# Recognition of a Mesomycoplasma Smr/MutS family protein by an antibody Fv

The target is an Smr/MutS family protein from Mesomycoplasma, possibly a single domain of it.

Target sequence: MNNNWDRKYTIDLHGQNSDDAIIKLSNALFSFSNNENLDELEIIVGKGTGVLKIFIRDFLEKEGHFFIETEERDSFIVLKNNLKW

Starting Fv, numbered sequentially along each chain: VH: DVQLQESGPSLVKPSQTLSLTCSVTGDSNSIPDWSWIRKFPGNRLEYMGYVDYEGFTYYNPSLKSRISITRDTSKNQYYLDLNSVTTEDTATYYCANLDMSYWGQGTLVTVSA VL: DIVLTQSPATLSVTPGNSVSLSCRASQSVNYNLHWYQQKSHESPRLLIKYLDLRASGIPSRFRGRGRGTRFRLSINSVETEDFGMYFCQQSRKSPRTFGGGTKLEIK

Backbone model:
Amino acid sequence: MNNNWDRKYTIDLHGQNSDDAIIKLSNALFSFSNNENLDELEIIVGKGTGVLKIFIRDFLEKEGHFFIETEERDSFIVLKNNLKW
Amino acid sequence: DVQLQESGPSLVKPSQTLSLTCSVTGDSNSIPDWSWIRKFPGNRLEYMGYVDYEGFTYYNPSLKSRISITRDTSKNQYYLDLNSVTTEDTATYYCANLDMSYWGQGTLVTVSA
Amino acid sequence: DIVLTQSPATLSVTPGNSVSLSCRASQSVNYNLHWYQQKSHESPRLLIKYLDLRASGIPSRFRGRGRGTRFRLSINSVETEDFGMYFCQQSRKSPRTFGGGTKLEIK
């Protein structure tokens, strides 16, 4: 999996249970926050289940991250704060 | 870094299948999610579809019955087949990653009798 | 499909001056609006992603802005290397669609 793709880091959580997914996500968010060369973190949750997607959305909201959802990949893209004008 | 190269015939006859290959070199850890895009004469761009890391495909509904996108991850190659072409399929064809942040050089395909 | 309408079709500018290119969407695309540059005989190049985030290596004179259905690309102090085609592109709904482009040319 490509971890540094045009200032973008991608993690793939599809098929994981919620406990394992949160551990991976928390580590990725920490690394993302501390790497000034990254602008985006994409979090792939996969197709065919809504449970993980709802869980990750709730987590990102509660942690206060700015993110957008993508339809094509069933993913979230976390952006560094205050990127909109 | 990542480099993409389209290859295939530059001339295809009407009713035939247009077949192109995208060869990807560079970072071997790339997610194998790749798109095809074409640019018609007159600067109109059309997104054609993609294949994702699990092998699932998405096709633009305008092309759905005619398009096939496949991959060979062992060769890092991605393929476009467009069936039953007409002169209206004359365009420059590009491969790109899913985010369209890396593009190949493009290959002009002319459909003519 | 979401239609993106770019205006003007052609924009003539003297190097050193600033310009603003317009893109209007037929329905809201939220933050999923991107900008590409294509110079003659080159492949498209991503300039701005997700409304206002510059892609790697893009000079700060390029800025994106907008909301909902109305978007603009600003180029401050246009340089001779900036002439070419500019396309907006949305990824909010499938299929992804592009605008018809604005040609930026020397006045």

All structures and binding effects described here are computed predictions, and none has been measured.

## Design 1: Heavy chain position 33

Mutating D to G at position 33, in heavy CDR-H1, makes predicted binding weaker than that of the starting design. Neither molecule settles into a reliable pose on the target, so contacts cannot explain the difference. The starting design is retained.

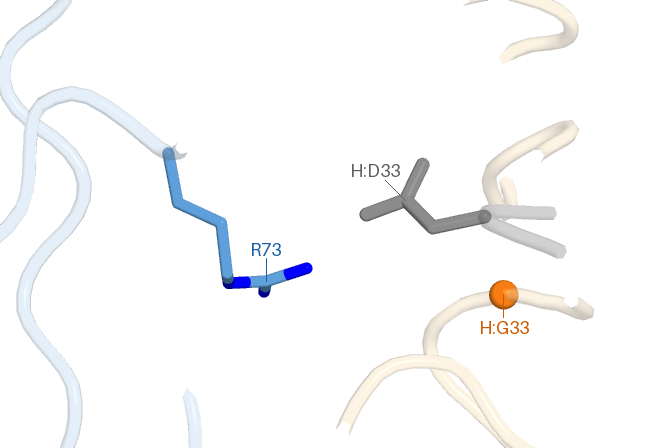
Heavy D to G at position 33 with target R73, showing the old side chain in gray, the new in orange and target residues in blue. Only one of the repeated predictions is pictured each time, with dashes for its possible hydrogen bonds; only those that persist from model to model count as bonds in the text.

## Design 2: Heavy chain position 54

With E to R at position 54, in heavy CDR-H2, predicted binding is stronger. A credible pose now emerges, in which heavy R54 forms a salt bridge with target D12. The arginine also lies near the like-charged target R73, but pairing with D12 apparently outweighs this cost. This becomes the best design so far.

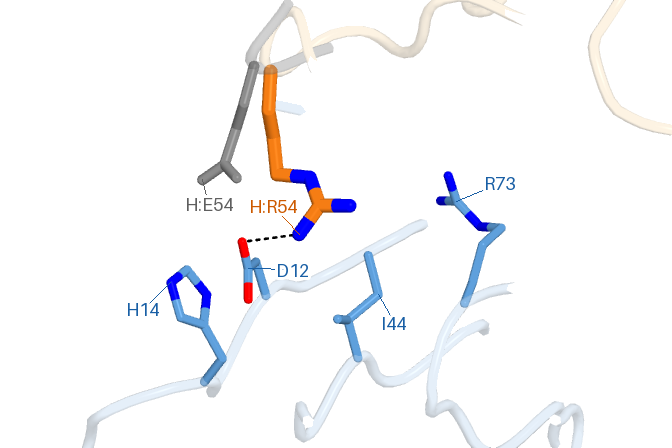
Heavy E to R at position 54 with target D12, H14, I44 and R73, the old binder superimposed on the new pose.

## Design 3: Heavy chain position 52

The mutation D to F at position 52, also in heavy CDR-H2, weakens predicted binding relative to Design 2. Heavy D52 forms a salt bridge with target R73, whereas the phenylalanine variant has no dependable pose. A neutral ring cannot replace that charge pairing, which probably helps to locate the loop. The aspartate stays.

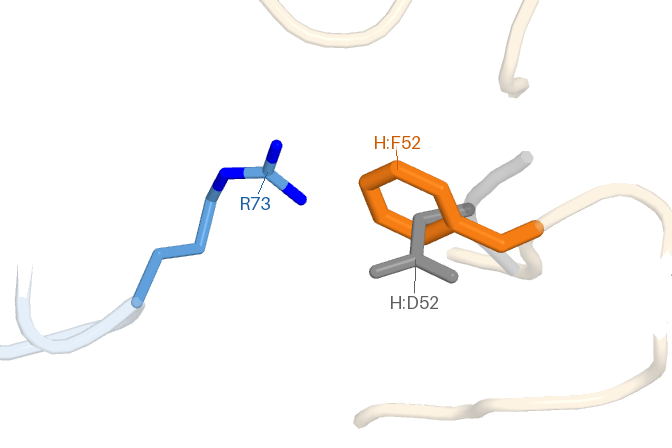
Heavy D to F at position 52 with target R73, the variant superimposed on the earlier pose.

## Design 4: Heavy chain position 50

Predicted binding is far weaker after Y to Q at position 50 of the heavy chain. In the best design so far, this CDR-H2 tyrosine rests against target E72 and R73. With glutamine, the placement of the binder becomes uncertain. A flexible amide seems a poor substitute for a broad, rigid ring against these long side chains, and the tyrosine is kept.

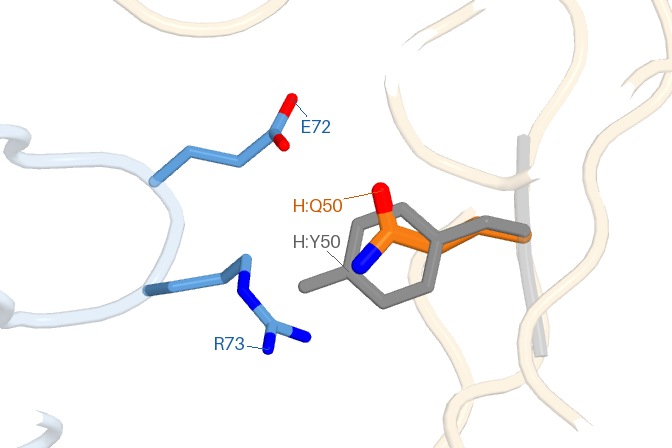
Heavy Y to Q at position 50 with target E72 and R73, the variant superimposed on the earlier pose.

## Design 5: Light chain position 96

Changing R to S at position 96, in light CDR-L3, also leaves predicted binding much weaker. Light R96 makes a salt bridge with target E72. Serine has neither the charge nor the reach to do so, and no convincing pose remains. The adjacent target residues E72 and R73 thus both appear to need an oppositely charged partner. The mutation is dropped.

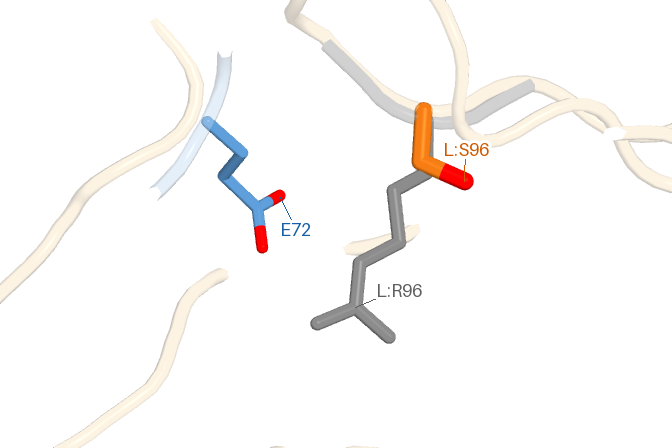
Light R to S at position 96 with target E72, the variant superimposed on the earlier pose.

## Design 6: Heavy chain position 98

For L to H at position 98, in heavy CDR-H3, the prediction is weaker binding. The leucine lies against target R73, while the histidine variant cannot be placed with confidence. A nonpolar side chain may suit this spot beside the arginine better than a polar one. Design 2 remains the best design so far.

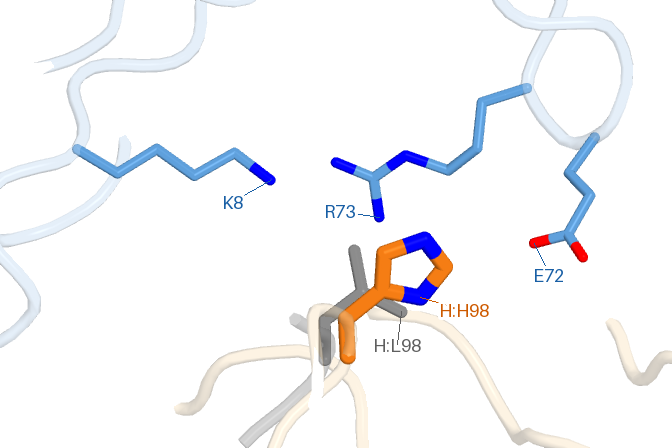
Heavy L to H at position 98 with target K8, E72 and R73.

## Design 7: Light chain position 92

The mutation R to Y at position 92, in light CDR-L3, strengthens predicted binding. The arginine only grazes target E71. The tyrosine lies against target T70 and E71, and its backbone hydrogen-bonds to the backbones of E71 and E72. Since any backbone carries such groups, the ring probably helps by seating the loop where they can pair.

Other hydrogen bonds appear too: light N30 to the backbone of target E69, light Y50 to target E40, and heavy Y50 to target R73, although heavy Y50 no longer packs against E72. Light Y92 joins heavy R54 in the best design so far.

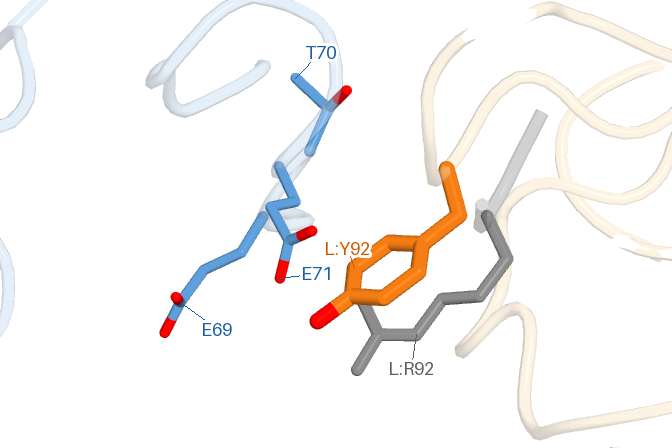
Light R to Y at position 92 with target E69, T70 and E71.

## Design 8: Light chain position 94

With S to H at position 94 of the same light chain loop, predicted binding is weaker than in Design 7. The serine makes only marginal contact with target E72, whereas the histidine packs against it and hydrogen-bonds to its backbone. These added contacts do not explain the loss, and they show that a fuller interface need not be a more favorable one. The serine is retained.

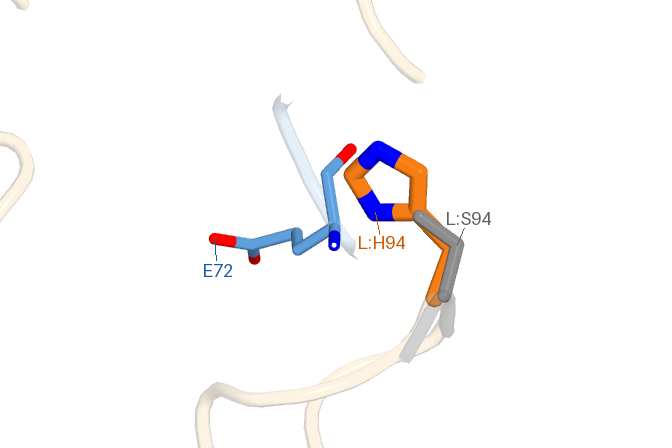
Light S to H at position 94 with target E72.

## Design 9: Light chain position 49

Mutating K to E at position 49, in the light chain framework, gives far weaker predicted binding. The lysine's salt bridge with target E40 is replaced by two negative charges close together. The pose shifts, and heavy Y102 loses its packing against target D6. Repulsion in place of attraction is the likely cause, which marks this framework residue as part of the binding surface. The lysine stays.

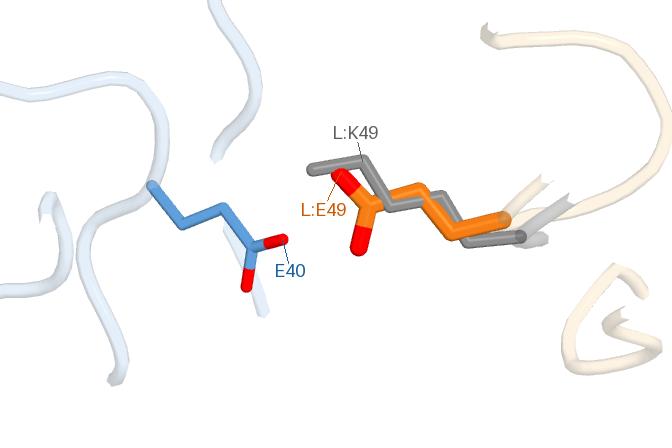
Light K to E at position 49 with target E40.

## Design 10: Heavy chain position 50

Predicted binding is weaker with Y to L at position 50 of the heavy chain. The tyrosine hydrogen-bonds to target R73, but the leucine keeps no consistent contact with the target. R73 instead gains a salt bridge from heavy D33 and packing from heavy Y58, while heavy N97 loses a hydrogen bond to target D6 and heavy D99 leaves target K8. Hydrophobicity alone does not seem to replace the tyrosine, so Design 7 is kept.

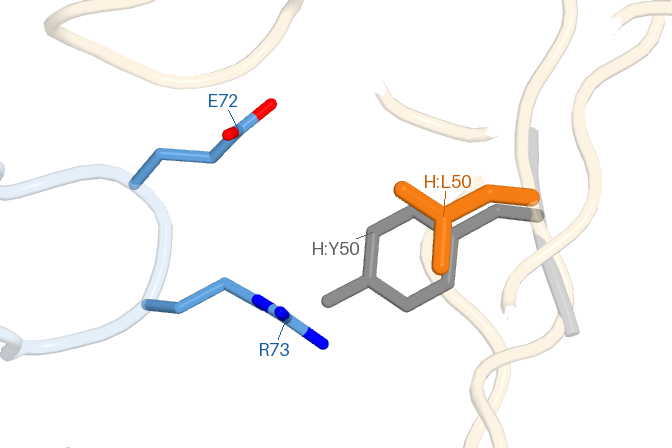
Heavy Y to L at position 50 with target E72 and R73.

## Design 11: Heavy chain position 53

The mutation Y to F at position 53, in heavy CDR-H2, leaves predicted binding about the same. The tyrosine contacts target M1, N2 and T10, and the phenylalanine keeps only T10. Elsewhere, light Y92 gains a hydrogen bond through its backbone to target T70. The hydroxyl and the contacts at the target's N terminus appear dispensable, but the mutation brings no advantage and is not adopted.

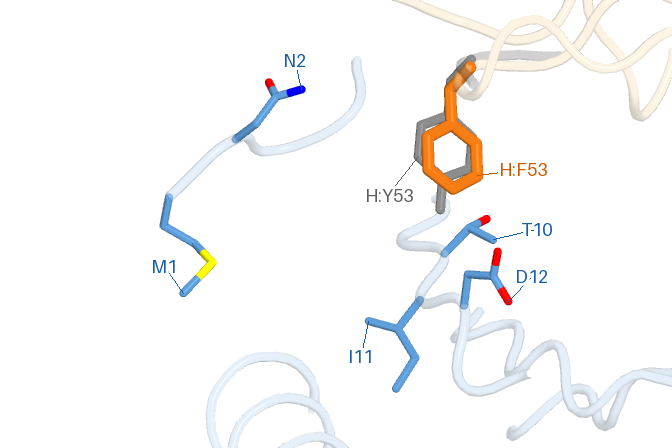
Heavy Y to F at position 53 with target M1, N2, T10, I11 and D12.

## Design 12: Heavy chain position 31

After I to R at position 31, in heavy CDR-H1, predicted binding is stronger. The isoleucine just brushes target N2 and N3. The arginine packs against target Y9 and hydrogen-bonds to the backbone of T10, both in a strand, a combination that suits a long side chain with a polar tip.

Target W5 also gains packing from heavy L4 and S30 and a hydrogen bond from S30. These gains apparently outweigh the loss of heavy Y53's contact with target N2 and of the contacts that heavy N97 and Y102 make with target D6. Heavy R31 is added to the best design so far.

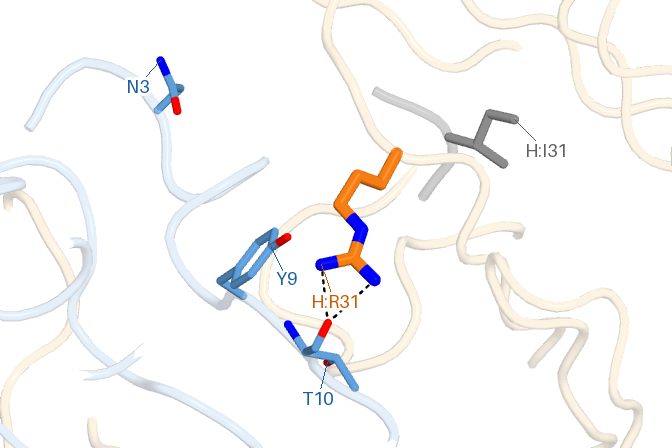
Heavy I to R at position 31 with target N3, Y9 and T10.

## Design 13: Heavy chain position 30

Changing S to T at position 30, in heavy CDR-H1, makes no clear difference to predicted binding relative to Design 12. Both residues pack against target W5, but only serine hydrogen-bonds to it. Packing is also lost between heavy L4 and target W5 and between heavy Y50 and target R73. The serine's hydrogen bond seems not to be essential, but with nothing gained the serine stays.

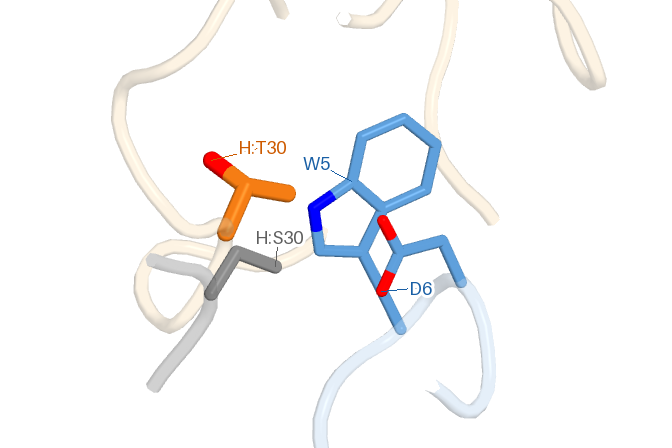
Heavy S to T at position 30 with target W5 and D6.

## Design 14: Light chain position 53

Predicted binding is essentially unchanged by L to M at position 53, in light CDR-L2. The longer methionine packs against target L79 and N81, which the leucine scarcely reaches. Light K93 gains a salt bridge with target E71, while heavy R31 loses its hydrogen bond to the target T10 backbone. The gains and the loss may cancel, and the mutation is not carried forward.

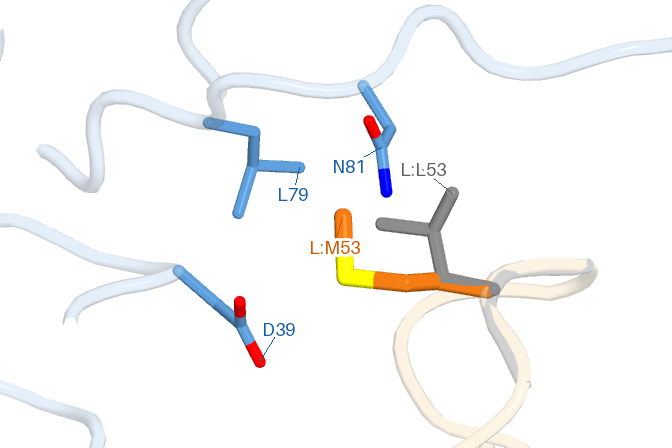
Light L to M at position 53 with target D39, L79 and N81.

## Design 15: Heavy chain position 50

With Y to N at position 50 of the heavy chain, predicted binding is weaker. The tyrosine both packs against and hydrogen-bonds to target R73, while the short asparagine makes no lasting contact. Heavy R31 leaves target Y9 and trades its bond to the T10 backbone for another hydrogen bond to that residue. Heavy L4 loses target W5, and target D6 gains packing from heavy Y102 but also the nearby like charge of heavy D99.

Glutamine, leucine and asparagine all fall short here, suggesting that R73 favors the reach and flat face of a hydroxyl-bearing ring. The tyrosine is kept.

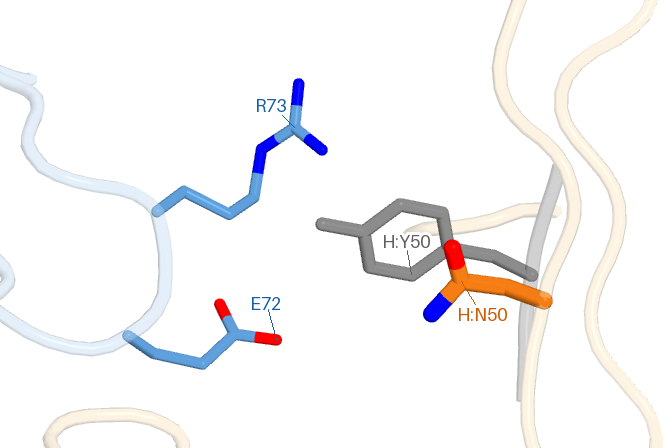
Heavy Y to N at position 50 with target E72 and R73.

## Design 16: Heavy chain position 98

The mutation L to R at position 98, in heavy CDR-H3, makes predicted binding far weaker. The leucine now touches target R73 only lightly. The arginine forms salt bridges with target E42 and E72 but presses against the like-charged R73. Heavy D33 gains a salt bridge with R73 and heavy P32 meets target W5, while heavy L4 and S30 lose their packing on W5 and heavy R31 loses target Y9.

Taken with the histidine result, this suggests that a polar or positive group fits poorly beside R73, even when it finds partners. The leucine is retained.

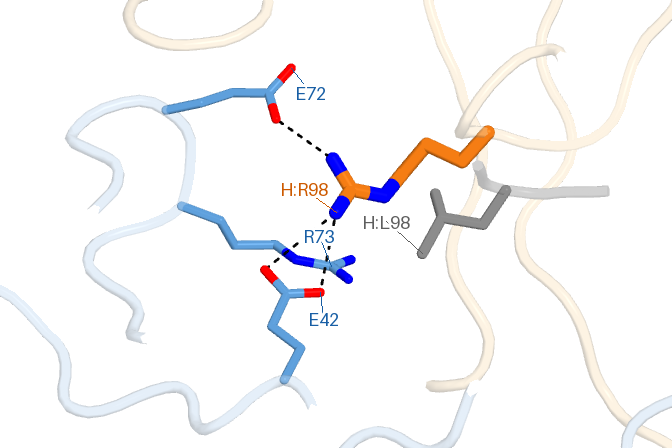
Heavy L to R at position 98 with target E42, E72 and R73.

## Design 17: Heavy chain position 99

For D to S at position 99, in heavy CDR-H3, predicted binding is about level with Design 12. The aspartate packs against target K8 but sits near the like-charged target E40, whereas the serine only skims target D6 and K8. Heavy N97 gains a hydrogen bond to D6, and light K93 a salt bridge with target E71. Heavy S101 and light S56 lose hydrogen bonds to target N4, and heavy L4 leaves target W5. Relief of repulsion may be offset by lost contact, and the mutation is not adopted.

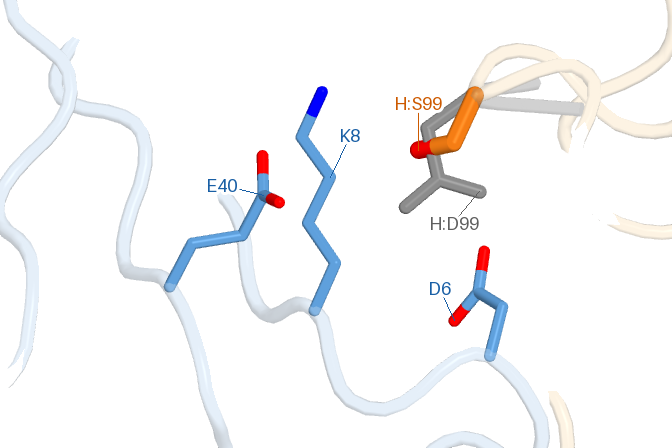
Heavy D to S at position 99 with target D6, K8 and E40.

## What this target wants from a binder

The best design overall is Design 12, which carries heavy E to R at position 54, light R to Y at position 92 and heavy I to R at position 31. Its predicted binding is far stronger than that of the starting design, and its modelled interface is moderately confident.

Final Fv: VH: DVQLQESGPSLVKPSQTLSLTCSVTGDSNSRPDWSWIRKFPGNRLEYMGYVDYRGFTYYNPSLKSRISITRDTSKNQYYLDLNSVTTEDTATYYCANLDMSYWGQGTLVTVSA VL: DIVLTQSPATLSVTPGNSVSLSCRASQSVNYNLHWYQQKSHESPRLLIKYLDLRASGIPSRFRGRGRGTRFRLSINSVETEDFGMYFCQQSYKSPRTFGGGTKLEIK

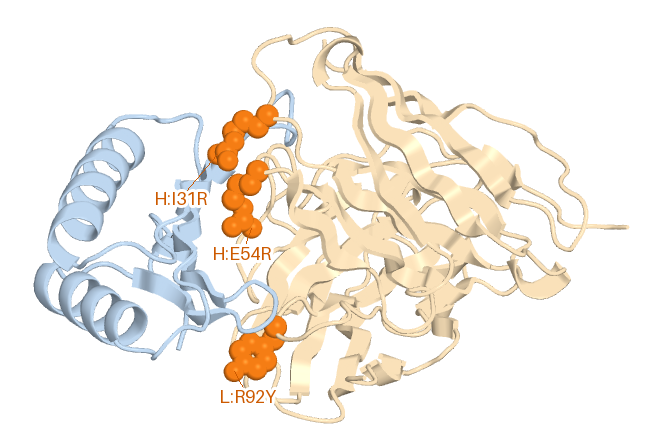
The final complex, with the target in pale blue, the binder in pale orange and side chains that differ from the start as orange spheres.

The predictions favor matched charges at four places: light R96 with target E72, heavy D52 with target R73, heavy R54 with target D12, and light K49 with target D39 and E40. They favor tyrosine at heavy 50, against target R73, and at light 92, along target E69 to E72, where the backbones pair. Arginine at heavy 31 suits the target strand at Y9 and T10, and leucine is the preferred residue of those tried at heavy 98.

Two other patches contribute in the model, although they are less well tested. Target W5 is surrounded by heavy V2, L4, S30, W34, N97 and Y102, and light Y50 covers target E40, I68, I77 and L79. Heavy 30, 53 and 99 and light 53 each tolerate the one substitution tried.

The predictions disfavor removing or reversing the paired charges, replacing heavy Y50 with a smaller nonaromatic residue, putting histidine or arginine at heavy 98, and enlarging light S94 to histidine. New contacts, even salt bridges, are not sufficient in themselves, and each is best judged together with its neighboring charges and the contacts it displaces.